Scientist: One arginine on this target sits between opposite charges from the binder, pairing with an aspartate while lying close to another arginine. The target is a DUF4258 domain-containing protein from a Chloroflexota bacterium: MVEGGELRYSRHANERMAAQGITREMVAAALSAPDVTVEGDTATEYNTPVGDRMMRVVVATRRDPRIVVTVYWLET

The starting binder is an antibody Fv: VH: EVQLVESGGGLVQPGGSLRLSCAASGYTSDDNYMNWVRQAPGKGLEWVGMIMEYVLNTRYNQKFKDRFTISVDKSKNTLYLQMNSLRAEDTAVYYCARDDLSDNGGVMEYWGQGTLVTVSS VL: DIQMTQSPSSLSASVGDRVTITCRASKTLYNVLAWYQQKPGKAPKLLIYSASSLQSGVPSRFSGSGSGTDFTLTISSLQPEDFATYYCQQDAFRQVTFGQGTKVEIK

Modelled complex:
């Protein structure tokens, strides 16, 4: 698990970010001003447009510091 | 190749319960959303809900949230839909569908053939 | 919360016709929208993702366009195997939503 200030990144999230060219700056920006926030039972999903694509960031609930579980580009 | 096979459908009385299964094979990780989608006879597609296999996070169509529960058994590669307090309007073919997050996400790339649930007295 | 309205609800067409189906969303989807094809008795099949990207294995006569709230699926020259029902779908908001479907029938 990787830490980034008050926001930590799981090993899984780091692997996907590397594979998909997603930076921590992009994730932090997405979390600061999301277009859509969807609260689930174990995680919250944040959807934010980045350029002409839509990014979804999945953050585990009930954790301090918060943990980014995964992130990916939406296609629908 | 990814294959999804639903089972557990059948005839059930109103007020009854039924558990549907979706056996999955041919995929290499739990990095996915698994969905239930239903289709009443002669009607369109209606999303029931989904579960992210990696963290077991669930999202539901609010219409079903109080009666239907989605779960997964990772050791059996099997998705479940527990349906309670069934009504005639729940009669439909129930599909499982996989959103494979190994690339980009949000699309249901793989579908099973469906299992029919009939709720009738 | 998001309504997805397809037009028309059904249409009749001949082999070789150009067919256009529209999907209108009640909120902007930007470019994140998918199109599915479903034949009677079969599961849906993904055709288009990200509004305009063709899924692998889908014939090039299928194309998607649009962004925001108005999206179009076009079949440039209808083939016998294209008689089916078509659905648009989004997952950018709280719930996954399908359009009500457009049935394409042989004339």

Colleague: That is the target's Arg56. Binder residues carry HC or LC for heavy or light chain, unmarked residues are the target's, and numbering is sequential along each chain. Every structure and outcome we discuss is computed, not measured.

Scientist: I only have budget for mutants that improve binding. HC Tyr54 rests against His12 and Val69. Does HC tyrosine 54 to tryptophan qualify?

Colleague: It doesn't; predicted binding falls far below the start, with no reliable pose. The larger ring may not fit there.

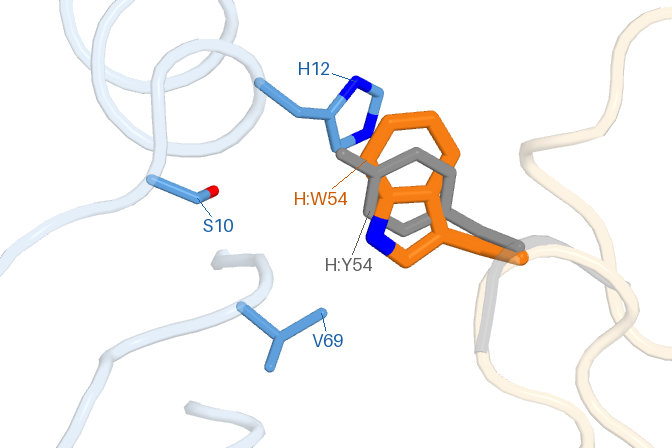
HC tyrosine 54 to tryptophan near His12 and Val69, with the old side chain gray, the new one orange and target residues blue. In every panel, a dashed line is a polar contact in that particular model; some don't hold up in repeat predictions, and the text doesn't count them.

Scientist: HC Ser102 grazes Arg16 and Gln20, the HC Asp103 backbone hydrogen-bonds to both, and LC Ser50 pairs backbones with Glu75. How do HC serine 102 to arginine, HC aspartate 103 to leucine and LC serine 50 to glutamine look together?

Colleague: Poor; predicted binding deteriorates sharply. No dependable pose emerges, and the blame can't be divided.

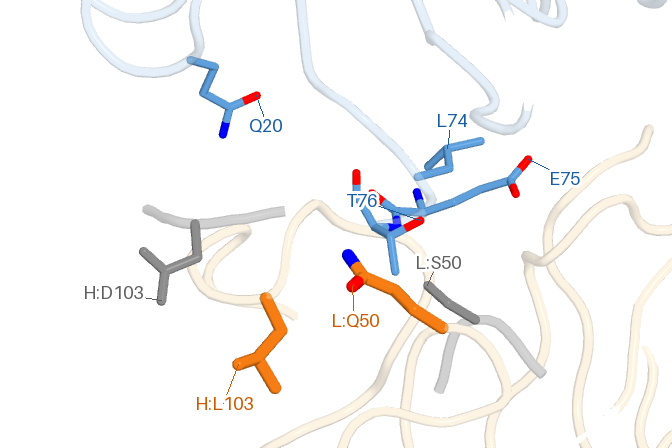
LC serine 50 to glutamine and HC aspartate 103 to leucine, with Gln20 and Glu75.

Scientist: LC Asn31 brushes Asp52 and Arg53, while LC Asp91 salt-bridges Arg56 and bonds to the Thr76 backbone. What happens with LC asparagine 31 to proline plus LC aspartate 91 to arginine?

Colleague: Binding likely drops steeply, and the pose is uncertain. An arginine facing Arg56 should be repelled, though proline could also distort the loop.

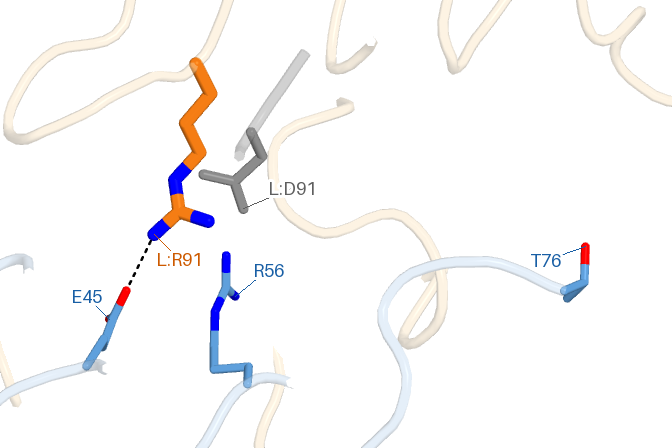
LC aspartate 91 to arginine, with Glu45, Arg56 and Thr76.

Scientist: HC Asn104 lies against Trp73 and hydrogen-bonds to Glu75. Does HC asparagine 104 to threonine make my budget?

Colleague: It doesn't; predicted binding goes down, without a trustworthy pose. Branched threonine may lack the amide's reach.

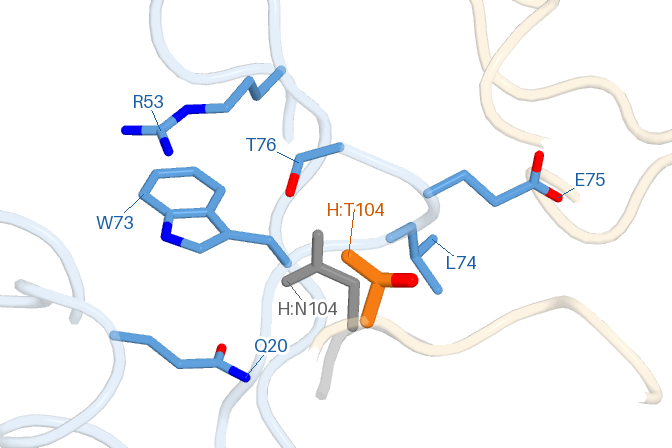
HC asparagine 104 to threonine, with Trp73, Glu75 and Thr76.

Scientist: Back at the ring touching His12 and Val69, how does HC tyrosine 54 to leucine look?

Colleague: Unremarkable, with predicted binding about unchanged, so the start remains the running best. Leucine touches both residues too, suggesting that an aromatic ring is unnecessary.

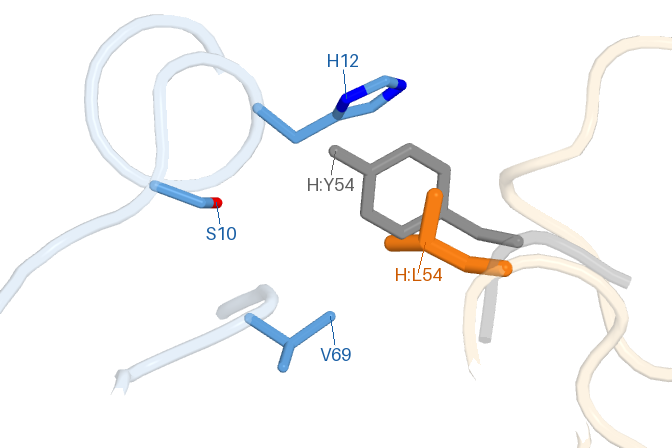
HC tyrosine 54 to leucine, with Ser10, His12 and Val69.

Scientist: LC Phe93 leans on Val36. What happens with LC phenylalanine 93 to glycine?

Colleague: Binding likely goes up, making this the running best. Glycine only skims Val36, Val38 and Asn47, so contacts don't explain the gain. Perhaps the loop settles more easily without the ring.

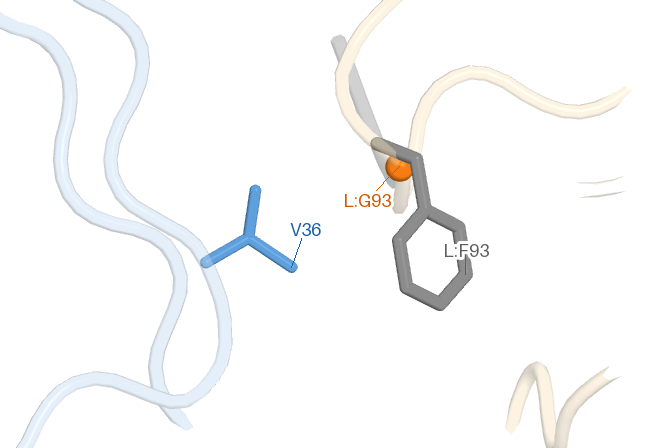
LC phenylalanine 93 to glycine, beside Val36.

Scientist: HC Tyr33 hydrogen-bonds to Glu45, HC Leu101 contacts Arg16 and Tyr72, and HC Gly106 grazes Tyr72, Leu74 and Thr76. Does combining HC tyrosine 33 to leucine, HC leucine 101 to phenylalanine and HC glycine 106 to isoleucine qualify?

Colleague: It doesn't; predicted binding plunges, leaving no credible pose. A lost hydroxyl or a crowded loop could be responsible.

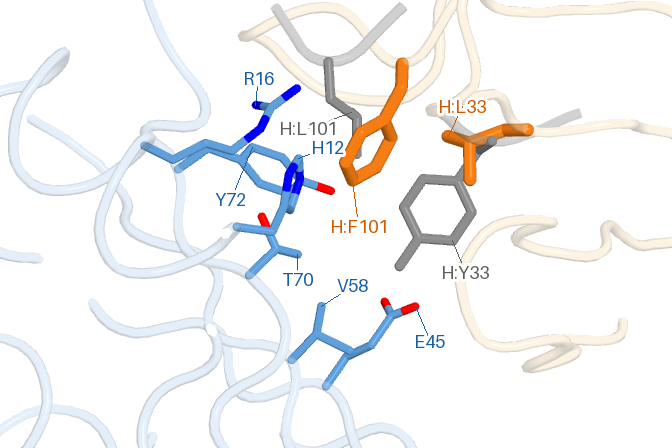
HC leucine 101 to phenylalanine and HC tyrosine 33 to leucine, with Arg16, Glu45 and Tyr72.

Scientist: HC Arg59 touches Val38 and salt-bridges Glu45, but sits near the like-charged Arg56. How does HC arginine 59 to valine look?

Colleague: Very poor; modelled binding deteriorates greatly, and the pose is unresolved. The salt bridge and long side chain probably outweigh any repulsion.

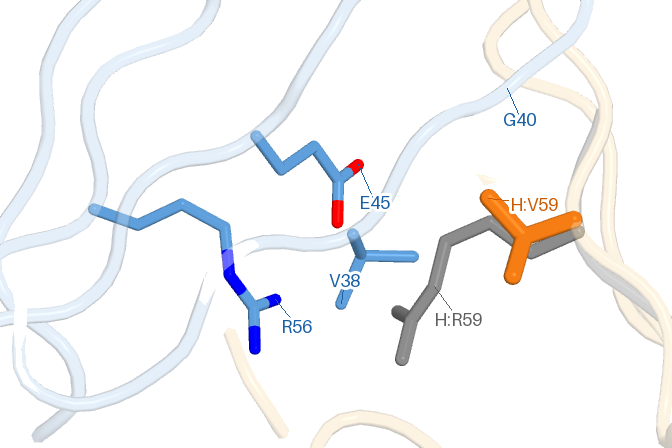
HC arginine 59 to valine, with Val38, Glu45 and Arg56.

Scientist: In the running best, HC Asp103 has no lasting target contact. What happens with HC aspartate 103 to threonine?

Colleague: Binding likely rises, and the change is carried forward. Threonine makes no lasting contact either, so the interface offers no direct explanation.

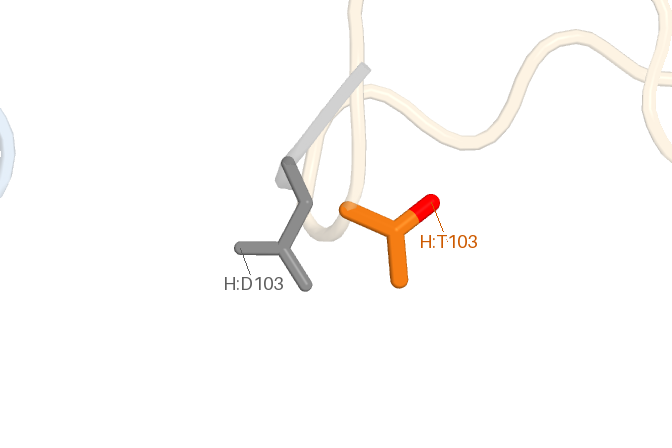
HC aspartate 103 to threonine, with no target residue close enough to draw.

Scientist: LC Leu33 only brushes Glu75 and Thr76. Does LC leucine 33 to arginine earn a place?

Colleague: It doesn't; predicted binding goes down. Arginine finds no steady partner, LC Tyr49 loses its Glu75 packing, and LC Ser50 trades a hydrogen bond there for packing. LC Asp91 also loses its Thr76 bond. The leucine may support the surrounding loops.

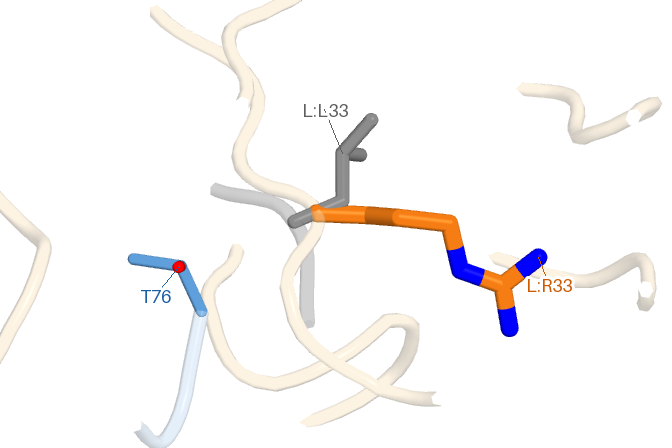
LC leucine 33 to arginine, near Thr76.

Scientist: HC Gly105 shares a backbone hydrogen bond with Glu75. How does HC glycine 105 to arginine look?

Colleague: Poor; computed binding deteriorates. Arginine adds a Glu75 salt bridge, Tyr72 packing and a Thr76 backbone bond, but LC Val32 loses Glu75 and LC Asp91 loses Thr76. Rearranging the target's tail may cost more than the new contacts repay.

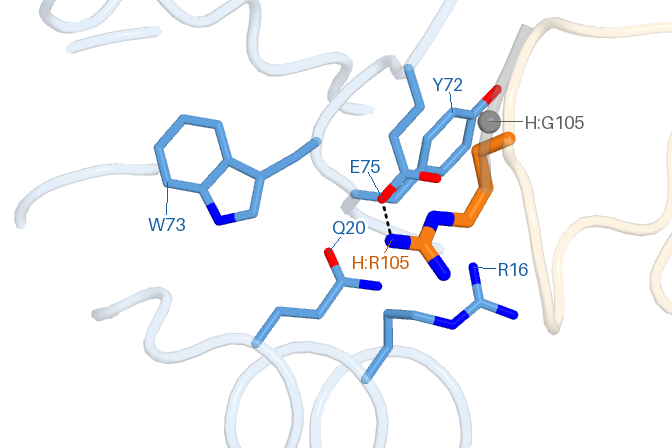
HC glycine 105 to arginine, with Tyr72, Trp73 and Glu75.

Scientist: LC Asp91 still holds Arg56 and Thr76. What happens with LC aspartate 91 to glutamate?

Colleague: Binding likely stays put, so aspartate remains. Glutamate keeps the Arg56 salt bridge, while Thr76 bonds to LC Leu33 and LC Ser50 instead. Charge seems to matter more than length.

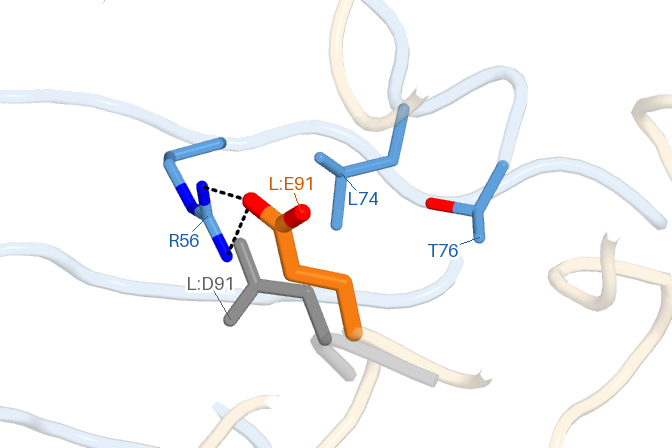
LC aspartate 91 to glutamate, with Arg56, Leu74 and Thr76.

Scientist: HC Asn57 hydrogen-bonds to the backbone of Asp41, Thr42 and Ala43, and HC Val107 rests on Glu75 and Thr76. Does HC asparagine 57 to tyrosine with HC valine 107 to tyrosine qualify?

Colleague: It doesn't; predicted binding falls drastically, with no convincing pose. Tyrosine probably can't reproduce the small amide's bonds, though either ring might clash.

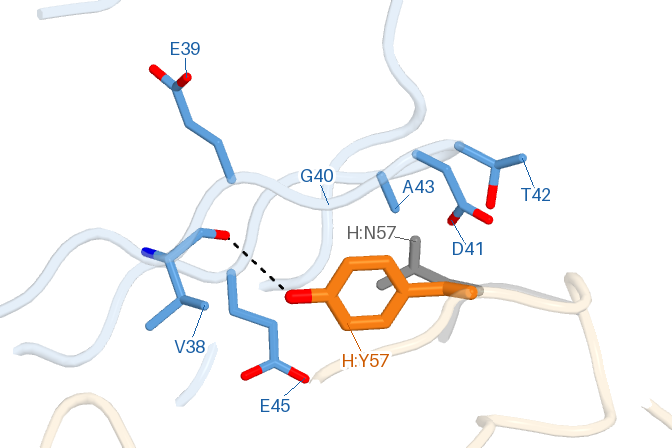
HC asparagine 57 to tyrosine, with Gly40, Asp41, Thr42 and Ala43.

Scientist: HC Arg59 pairs with Glu45, LC Ser50 bonds to Glu75, and the LC Ala92 backbone bonds to Asn47 and Thr76. How do HC arginine 59 to threonine, LC serine 50 to lysine and LC alanine 92 to glutamate look?

Colleague: Poor; expected binding deteriorates. The lysine still contacts Glu75, and the glutamate gains Met54 but loses Thr76. The threonine keeps Val38 without the Glu45 bridge, a plausible cost given the earlier valine mutant, though not isolated here.

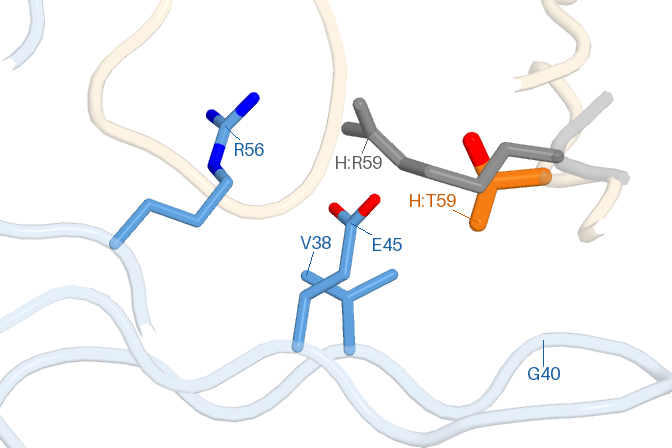
HC arginine 59 to threonine, with Val38, Glu45 and Arg56.

Scientist: HC Ser102 grazes Arg16, LC Ala92 has those same backbone bonds, and LC Arg94 contacts Thr37 and Val38. What happens with HC serine 102 to leucine, LC alanine 92 to leucine and LC arginine 94 to glutamine?

Colleague: Binding likely goes up, and all three join the running best. LC Leu92 nestles against Val36, Asn47 and Met54, LC Gln94 keeps Val38 and bonds to the Glu39 backbone, and HC Leu102 hardly reaches Arg16. Added hydrophobic packing may help, but no single change can claim the gain.

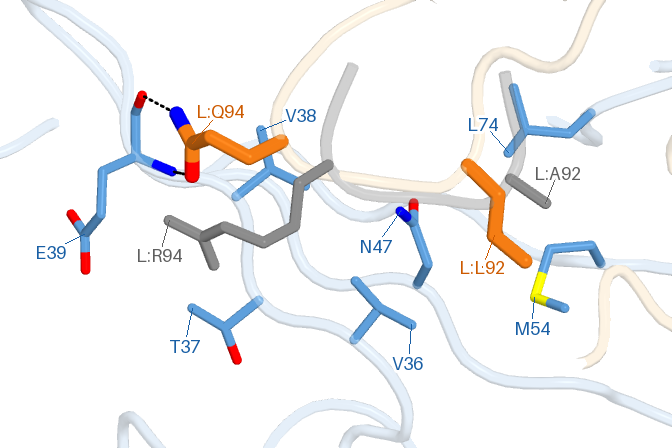
LC alanine 92 to leucine and LC arginine 94 to glutamine, with Val36, Val38, Glu39, Asn47 and Met54.

Scientist: HC Tyr54 now rests on His12, and HC Leu101 on Tyr72. Does HC tyrosine 54 to leucine with HC leucine 101 to proline make my budget?

Colleague: It does; predicted binding goes up, and both are kept. Leucine touches His12 and Val69, proline retains Tyr72, and HC Ser29 and HC Asp31 gain bonds to Arg16 and Thr70 respectively. Leucine alone is neutral in the starting design, so proline may help by stiffening its loop, but the background differs.

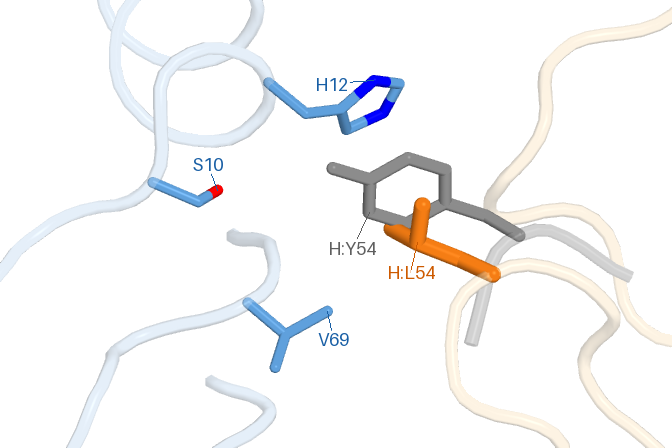
HC tyrosine 54 to leucine, beside Ser10, His12 and Val69.

Scientist: HC Val55 touches Val69 and bonds through its backbone to Thr42, while LC Asn31 skims Asp52. How does HC valine 55 to isoleucine with LC asparagine 31 to lysine look?

Colleague: Unremarkable, with modelled binding about level, so neither is kept. Isoleucine repeats valine's contacts and lysine finds no stable partner, which may be why.

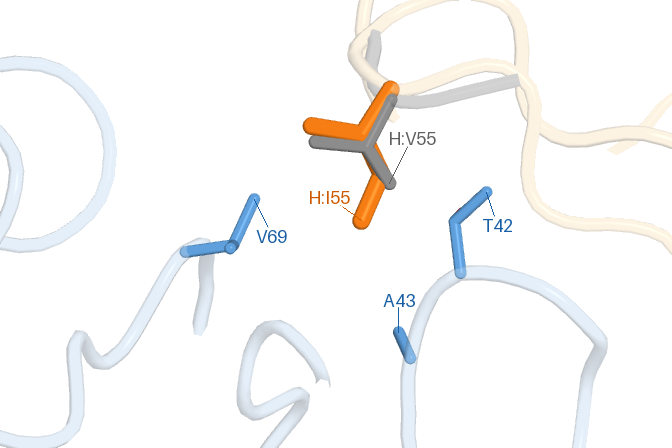
HC valine 55 to isoleucine, with Thr42, Ala43 and Val69.

Scientist: HC Asn104 now bonds to the Thr76 backbone, while HC Glu53 and LC Val96 lack steady target contacts. What happens with HC glutamate 53 to isoleucine, HC asparagine 104 to proline and LC valine 96 to asparagine?

Colleague: Binding likely goes down. The new proline meets Arg16 and Tyr72 instead of Thr76, and the other two remain unengaged. HC Pro101 loses Tyr72 and HC Gly105 loses its Glu75 bond. A reshaped loop could explain it, though the other changes may contribute.

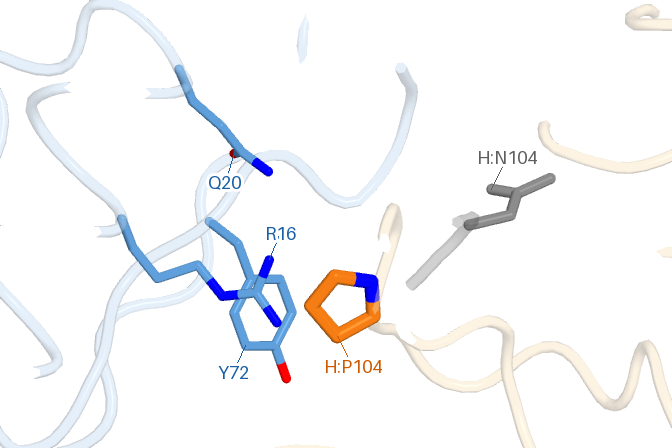
HC asparagine 104 to proline, with the old binder laid onto the new pose near Arg16, Gln20 and Tyr72.

Scientist: Which design is best overall?

Colleague: The one carrying HC Leu54, Pro101, Leu102 and Thr103 with LC Leu92, Gly93 and Gln94. Its predicted binding is far better than the start's, and its interface is modelled with confidence: VH: EVQLVESGGGLVQPGGSLRLSCAASGYTSDDNYMNWVRQAPGKGLEWVGMIMELVLNTRYNQKFKDRFTISVDKSKNTLYLQMNSLRAEDTAVYYCARDDPLTNGGVMEYWGQGTLVTVSS VL: DIQMTQSPSSLSASVGDRVTITCRASKTLYNVLAWYQQKPGKAPKLLIYSASSLQSGVPSRFSGSGSGTDFTLTISSLQPEDFATYYCQQDLGQQVTFGQGTKVEIK

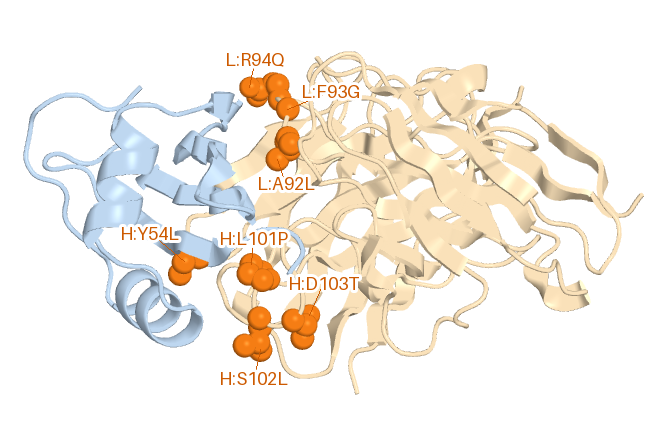
The whole final complex, with the target pale blue, the binder pale orange and side chains that differ from the start as orange spheres.

Scientist: So what does this target want from a binder?

Colleague: The predictions favor an acid at LC 91 facing Arg56, arginine at HC 59 facing Glu45, and asparagine at HC 57 along the backbone from Asp41 to Ala43. They also favor HC Asn104 and HC Gly105 beside the target's tail, while HC Asp31 pairs with Arg16. Around these polar contacts, the favored packing is modest in size: leucine at HC 54 on His12 and Val69, leucine at LC 92 on Met54, and proline at HC 101 on Tyr72, although those gains come only in combinations. Glycine at LC 93 and threonine at HC 103 each help with little direct contact.

They argue against tryptophan at HC 54, arginine at LC 33 or HC 105, and giving up the salt bridges to Glu45 or Arg56. A new contact seems worth little if it unsettles its neighbours.